# Nanobody variants against a GST N-terminal domain protein

The surface this nanobody covers is a patch of helices and neighbouring loops on a GST N-terminal domain-containing protein from Gammaproteobacteria. It mixes hydrophobic, polar and charged residues.

Target sequence: MSENYTLYQYESCPFCYRVRLFLDEAGITLQLKDTMMDQGAFVELIRGGGSPTVPCLRIEDSSGDVRWLYESLDIIKFLKERKNQGNGFVD

Starting nanobody (VHH): QVQLVESGGALVQPGGSLRLSCAASGRTSIIKDYRWYRQAPGKEREWVAYINLVRDLTLYEDSVKGRFTISRDDARNTVYLQMNSLKPEDTAVYYCAAGEIISQRDILYWGQGTQVTVSS

Predicted complex (target, then binder):
């Protein structure tokens, strides 16, 4: 069963751009939420993850458990590992 | 550098009210948000309230919602936590924190804490 991913980010954030560039190069599609233009996304990030910092990857497993992963390089490492394990990504 | 000093902690009876203050000094222009945390004996520090200085946004942990109010006085570089309808479970050391973002990190500056005790 695939995990569901949502990337909390905003357009002008350099570290968010680093993750988006990786996604494009790796051919990965996932949901993006803009914390600068969407106050609901900003609130979700603080309440769920505990910090307003972006980028942040929300990871929901098949049982509904949620993990919030911060830091652009850690996010990239995590997604590389999932892709290498042959895990599908849900669009 | 940012320095924070909390004050206003006291012993109060259940149902009482207190207002905590957090006075900021130093390079306060780098502060993006303020937060209140609390830590009860033998427990981990928990988030209580949040105020974003740019987005005009306040948030509260569920158990304090409707009872606690975070506010600011920009002229004095001070943030307040008004605590109403206090309960024994609100007993804790309350910490003010100020947030700065550098290189995607959530950099927090902390005060020394102020003790709130709710007891009959």
């Amino acid at each position: 069963m695939s995990e569901n991913y949502t990337l909390y980010q905003y357009e002008s954030c350099p570290f968010c751009y680093r993750v988006r560039l990786f996604l494009d190069e790796a051919g990965i599609t996932l949901q993006l939420k803009d914390t600068m233009m969407d106050q609901g996304a900003f609130v979700e990030l603080i309440r769920g993850g505990g910090s307003p910092t972006v980028p942040c990857l929300r990871i929901e497993d098949s049982s509904g458990d949620v993990r919030w992963l911060y830091e652009s390089l850690d996010i990239i490492k995590f997604l590389k590992e999932r892709k290498n394990q042959g895990n599908g990504f849900v669009d | 550098q940012v320095q924070l000093v909390e004050s206003g902690g006291a012993l109060v009876q259940p149902g009482g009210s207190l207002r905590l203050s957090c006075a900021a000094s130093g390079r306060t222009s780098i502060i993006k948000d303020y937060r209140w945390y609390r830590q009860a004996p033998g427990k981990e520090r928990e988030w209580v309230a949040y105020i974003n200085l740019v987005r005009d946004l306040t948030l509260y942990e569920d158990s304090v919602k409707g009872r606690f109010t975070i506010s600011r006085d920009d002229a004095r570089n001070t943030v307040y936590l008004q605590m109403n309808s206090l309960k024994p479970e609100d007993t804790a050391v309350y910490y003010c924190a100020a947030g700065e973002i550098i290189s995607q990190r959530d950099i927090l500056y902390w005060g020394q804490g102020t003790q709130v005790t709710v007891s009959s």

Every structure here is computed, and every verdict on binding comes from a prediction about the interface, not a measurement. Numbering runs sequentially along each chain and follows no antibody scheme. Each mutant is made from, and compared with, the current lead, meaning the best design so far.

## CDR2 and CDR1

The first replacement is N52->D in CDR2, and by the model the mutant is less likely to bind than the start. It turns a neutral amide into an acid of similar size. Neither design has a dependable placement on the target, so contacts cannot explain the drop.

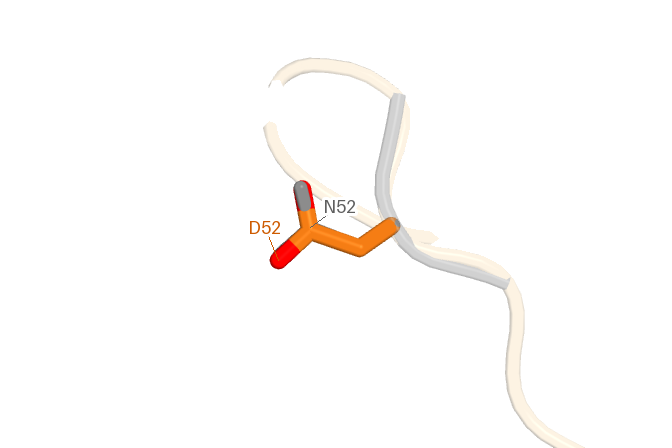
N52->D with the old binder laid onto the new pose, the old side chain gray and the new one orange; target residues, blue in close-ups, are too distant to be drawn. Each close-up shows one of several predicted models, with close polar atoms joined by dashes; the text follows the consensus of the predictions, so the two can differ.

R35->Y, in CDR1, also lowers the predicted chance of binding. A flexible, positive side chain becomes an aromatic ring, but the placement stays uncertain and the cause is unclear. The start remains the current lead.

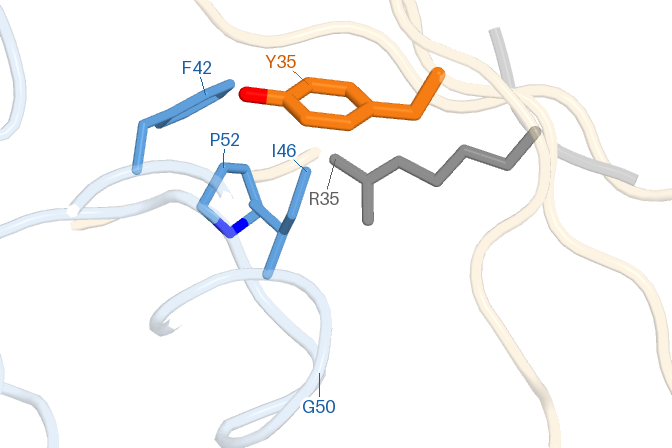
R35->Y with target F42, I46, G50 and P52.

With L59->I in CDR2, the model finds binding more likely. The nanobody now takes a well-defined position, with I59 against V43, I46 and R47 of a target helix. Leucine and isoleucine differ only in where they branch, so shape may be what suits this ridge, although there are no reliable leucine contacts to compare. This mutant becomes the current lead.

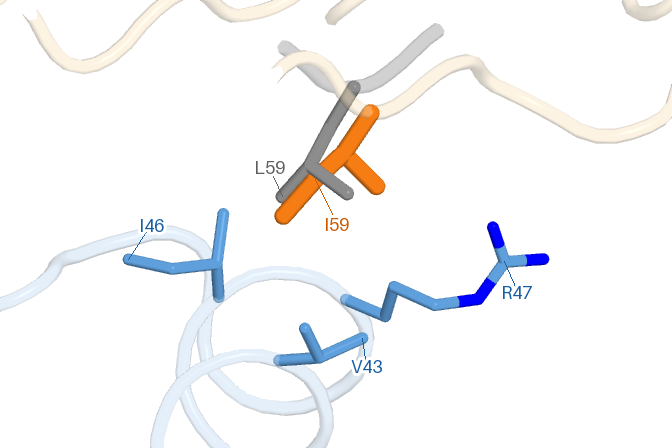
L59->I with target V43, I46 and R47.

## CDR3 and CDR2 along the target's loops

Q104->K, in CDR3, makes binding less likely in the model. The glutamine rests on target F15 and hydrogen-bonds to target E71 and S72, including the backbone of S72, while its own backbone bonds to target T53. The lysine mutant has no reliable pose. A positive charge might look attractive beside E71, but lysine cannot both donate and accept hydrogen bonds as an amide does, which may matter more.

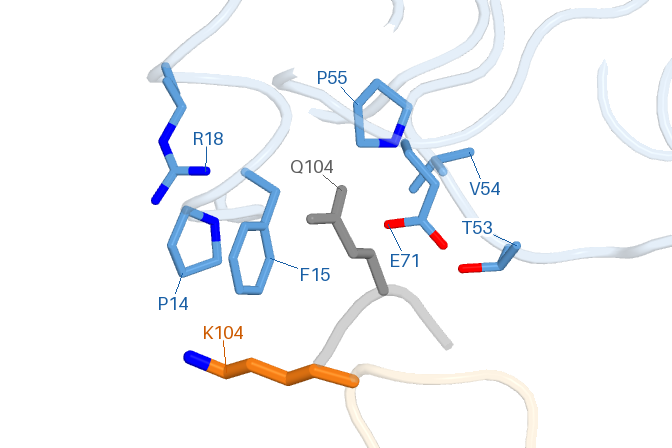
Q104->K laid onto the earlier pose, with target residues including F15, R18, T53 and E71.

Next is R55->E in CDR2, which is predicted to be less likely to bind. The arginine hydrogen-bonds to the backbone of target T35 and lies against target F42; with glutamate, the model cannot settle on a placement. A shorter side chain with no donor for a backbone carbonyl is plausibly a poor substitute.

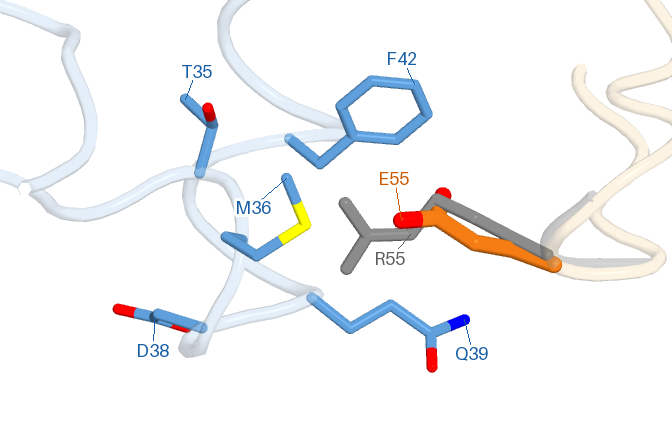
R55->E laid onto the earlier pose, with target T35, M36, D38, Q39 and F42.

The modelled likelihood of binding falls with Q104->S, and the pose becomes uncertain. Serine is still polar, but it is probably too short to reach across target F15, E71 and S72 as glutamine does.

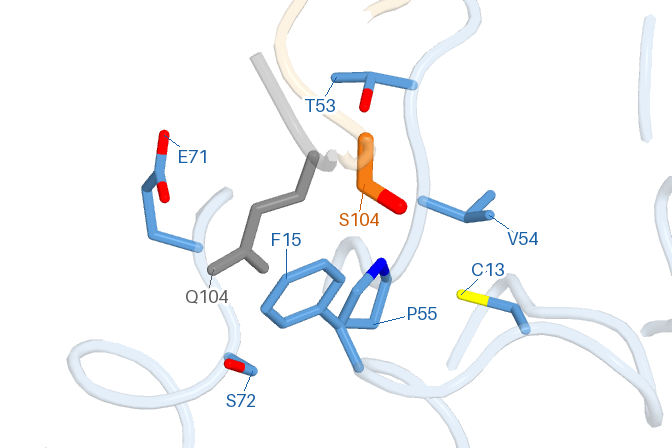
Q104->S laid onto the earlier pose, with target residues including F15, T53, E71 and S72.

D106->G, further along CDR3, leaves the nanobody less likely to bind, by the model. The aspartate hydrogen-bonds to target S51 and sits against both it and target T53. Glycine removes that side chain and may loosen the loop, and no trustworthy placement remains.

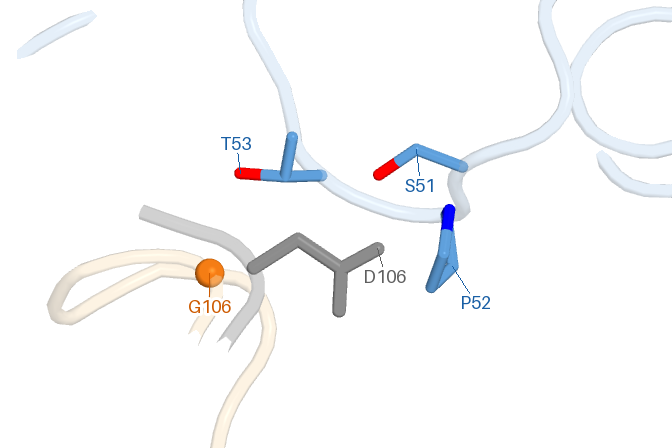
D106->G laid onto the earlier pose, with target S51, P52 and T53.

For R55->T, the prediction is again a lower chance of binding. The pose is unreliable, so the new contacts are unknown, but threonine presumably lacks the reach to link target F42 with the T35 backbone.

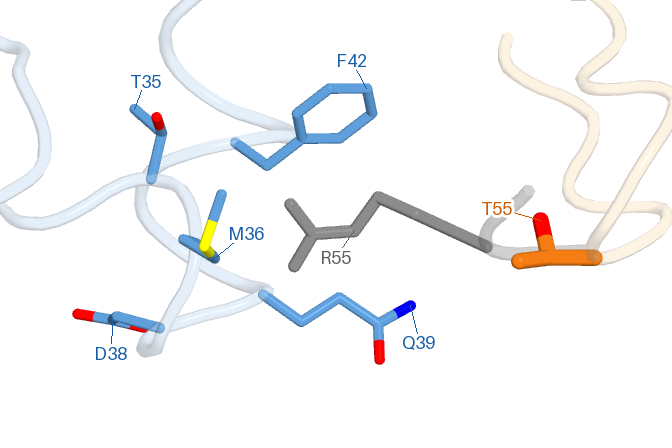
R55->T with target T35, M36, D38, Q39 and F42.

The model rates Q104->G less likely to bind and cannot place it with confidence. Glycine could in principle keep the backbone bond to target T53, which suggests that this bond is not enough without the glutamine side chain.

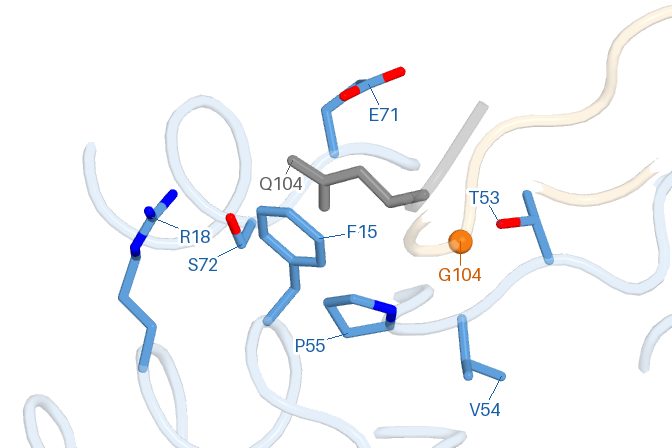
Q104->G laid onto the earlier pose, with target residues including F15, T53, E71 and S72.

D106->E gives a mutant far more likely to bind, by the model. The glutamate trades aspartate's contacts with target S51 and T53 for packing against target P52. Elsewhere, binder L57 meets target Q39 and binder R105 settles against target E71, while binder S103 loses its packing with target F15. Since the charge is unchanged, the extra methylene may let the whole nanobody seat better. The current lead now carries I59 and E106.

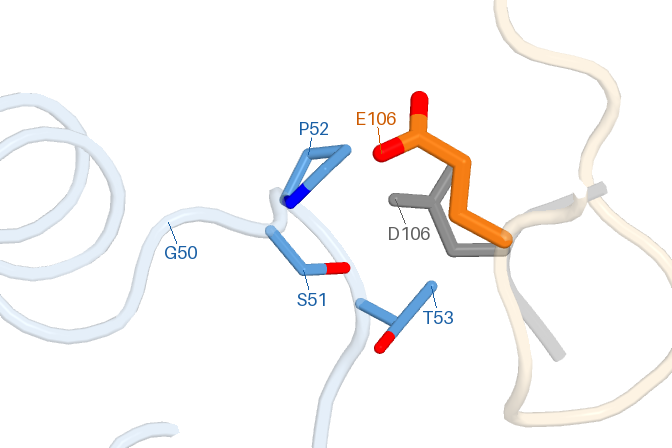
D106->E with target G50, S51, P52 and T53.

On this background, Q104->N reduces the predicted likelihood of binding. Asparagine still touches target F15 but bonds to the backbone of target V54, giving up glutamine's links to T53, E71 and S72. Binder R105 and E106 lose their packing against target E71 and P52, though E106 gains a hydrogen bond to target S51. The amide is retained, so length appears to be the issue.

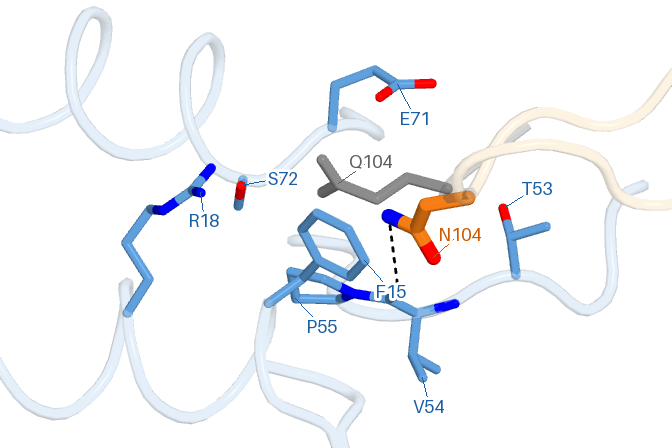
Q104->N with target residues including F15, V54, E71 and S72.

Q104->S, now made alongside E106, comes out less likely to bind in the model. Like asparagine, serine keeps target F15 and bonds to the target V54 backbone, and binder E106 picks up target S51. These new bonds apparently do not repay the loss of target T53, E71 and S72.

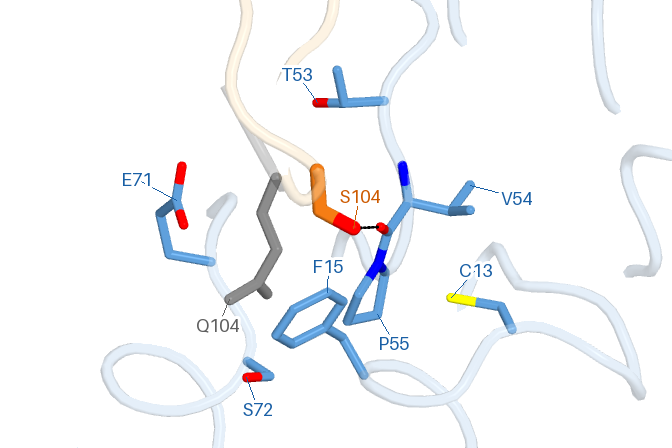
Q104->S with target residues including F15, V54, E71 and S72.

## The target helix and the loop after it

R55->F makes the nanobody far less likely to bind, according to the model. A phenyl ring might be expected to pair with target F42, yet no dependable pose emerges. Its inability to replace arginine's hydrogen bond to the target T35 backbone is one likely reason.

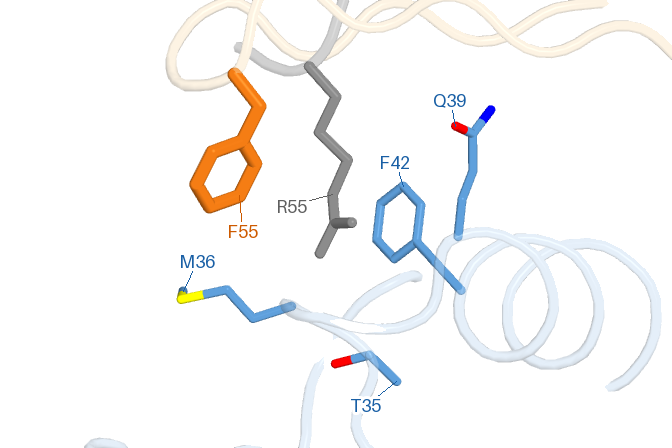
R55->F with target T35, M36, Q39 and F42.

With I59->Q, the computed chance of binding drops sharply. Isoleucine covers target V43, I46 and R47, whereas the glutamine mutant has no settled position. A flexible, polar side chain probably suits this largely hydrophobic ridge poorly.

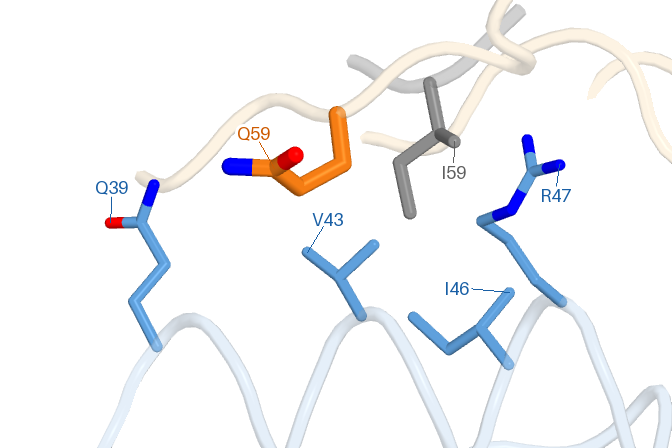
I59->Q with target Q39, V43, I46 and R47.

D33->N, in CDR1, raises the modelled likelihood of binding. Both side chains only graze target P52, so the local contacts explain little. Binder E106, which also lies against P52, gains a hydrogen bond to target S51; removing a nearby negative charge may help it settle. N33 joins I59 and E106 in the current lead.

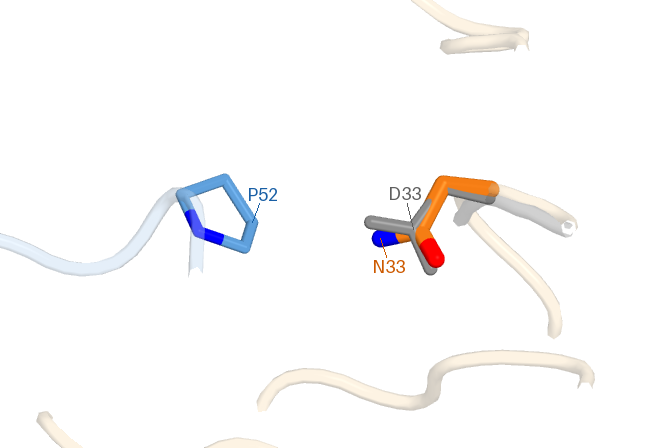
D33->N with target P52.

The R55->Y mutant is far less likely to bind, by the model. Tyrosine lies against target M36 in place of arginine's contacts with T35 and F42, and the surrounding interface shifts. Binder L57 leaves target Q39 and F42, binder I59 gains both, binder W47 meets target I46, and binder R35 loses its bond to the target G50 backbone. Arginine at 55 may therefore help hold CDR2 in register along the helix.

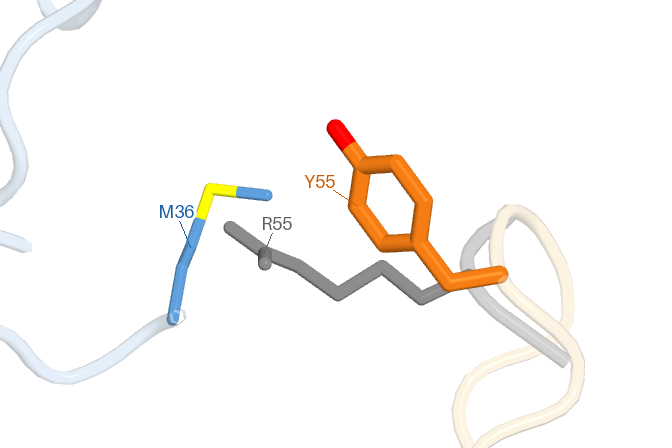
R55->Y with the old binder laid onto the new pose, beside target M36.

## CDR3 beside target E71 and F15

R105->Y leaves the predicted chance of binding essentially unchanged. Arginine both packs against target E71 and forms a salt bridge with it, while tyrosine keeps only the packing. The charge pair thus seems to add little, as is common for exposed salt bridges. The current lead keeps R105.

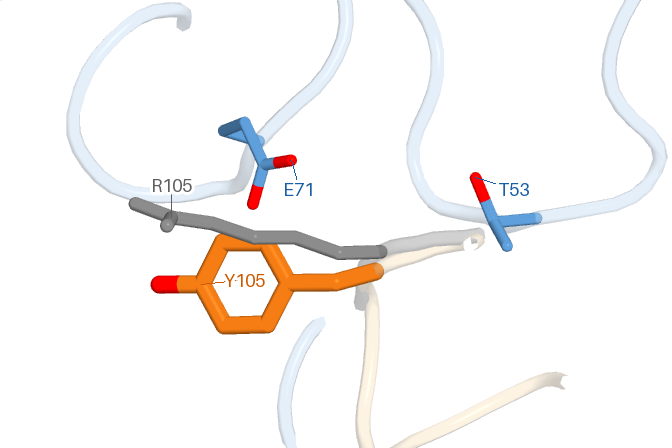
R105->Y with target T53 and E71.

After S103->G, binding is more likely in the model. In the current lead, serine rests against target F15; glycine only brushes it, and binder Q104 loses its packing against target S72 while still hydrogen-bonding there. Lost contacts do not explain a gain, though glycine may permit a more relaxed turn next to Q104. The replacement is carried forward.

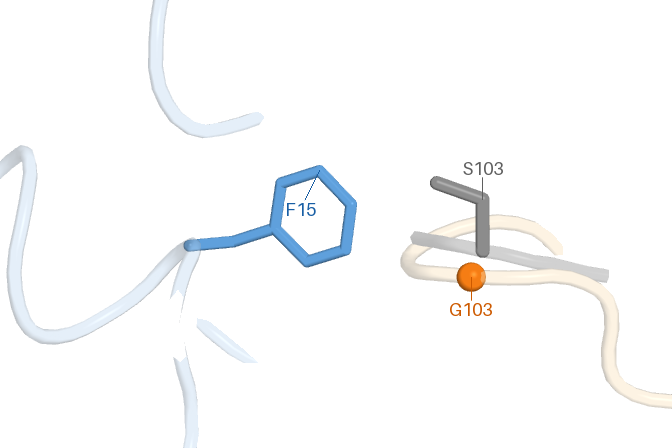
S103->G with target F15.

## The whole interface

The best design combines D33->N, L59->I, S103->G and D106->E. By the model, it is far more likely to bind than the start, and its interface is confidently predicted.

Final sequence: QVQLVESGGALVQPGGSLRLSCAASGRTSIIKNYRWYRQAPGKEREWVAYINLVRDLTIYEDSVKGRFTISRDDARNTVYLQMNSLKPEDTAVYYCAAGEIIGQREILYWGQGTQVTVSS

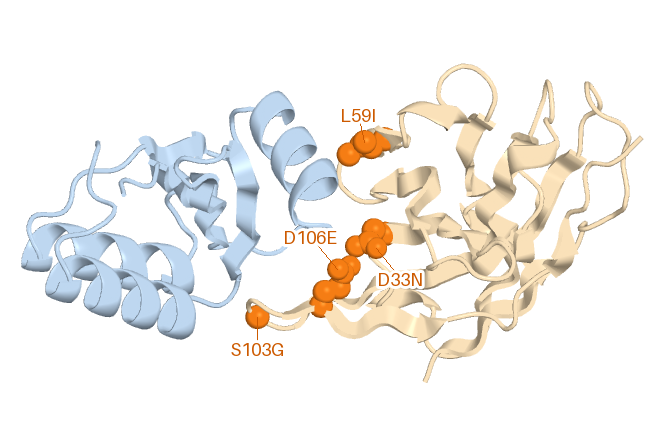
The final complex, with the target pale blue, the binder pale orange and the side chains that differ from the start as orange spheres.

Along the target helix, the predictions favor hydrophobic packing: isoleucine at binder position 59 on target V43, I46 and R47. They also favor arginine at 55, reaching target F42 and the T35 backbone. Binder Y50 and L57 add packing, and binder Y60 and D62 make a backbone hydrogen bond and a salt bridge, respectively, with target R47, although no mutant tests these residues.

At the target's loops, the predictions favor glutamine at binder position 104, spanning target F15, T53, E71 and S72, and glutamate at 106 beside target S51 and P52. Binder R35, which bonds to the target G50 backbone, is kept. Asparagine is preferred to aspartate at 33 and glycine to serine at 103, while 105 accepts arginine or tyrosine.

The choices to avoid, by the same predictions, are a shorter or positive side chain at 104, an acidic, short or aromatic one at 55, glutamine at 59 and glycine at 106. Aspartate at 52 and tyrosine at 35 are also disfavored, though each is tried only on the poorly placed starting design.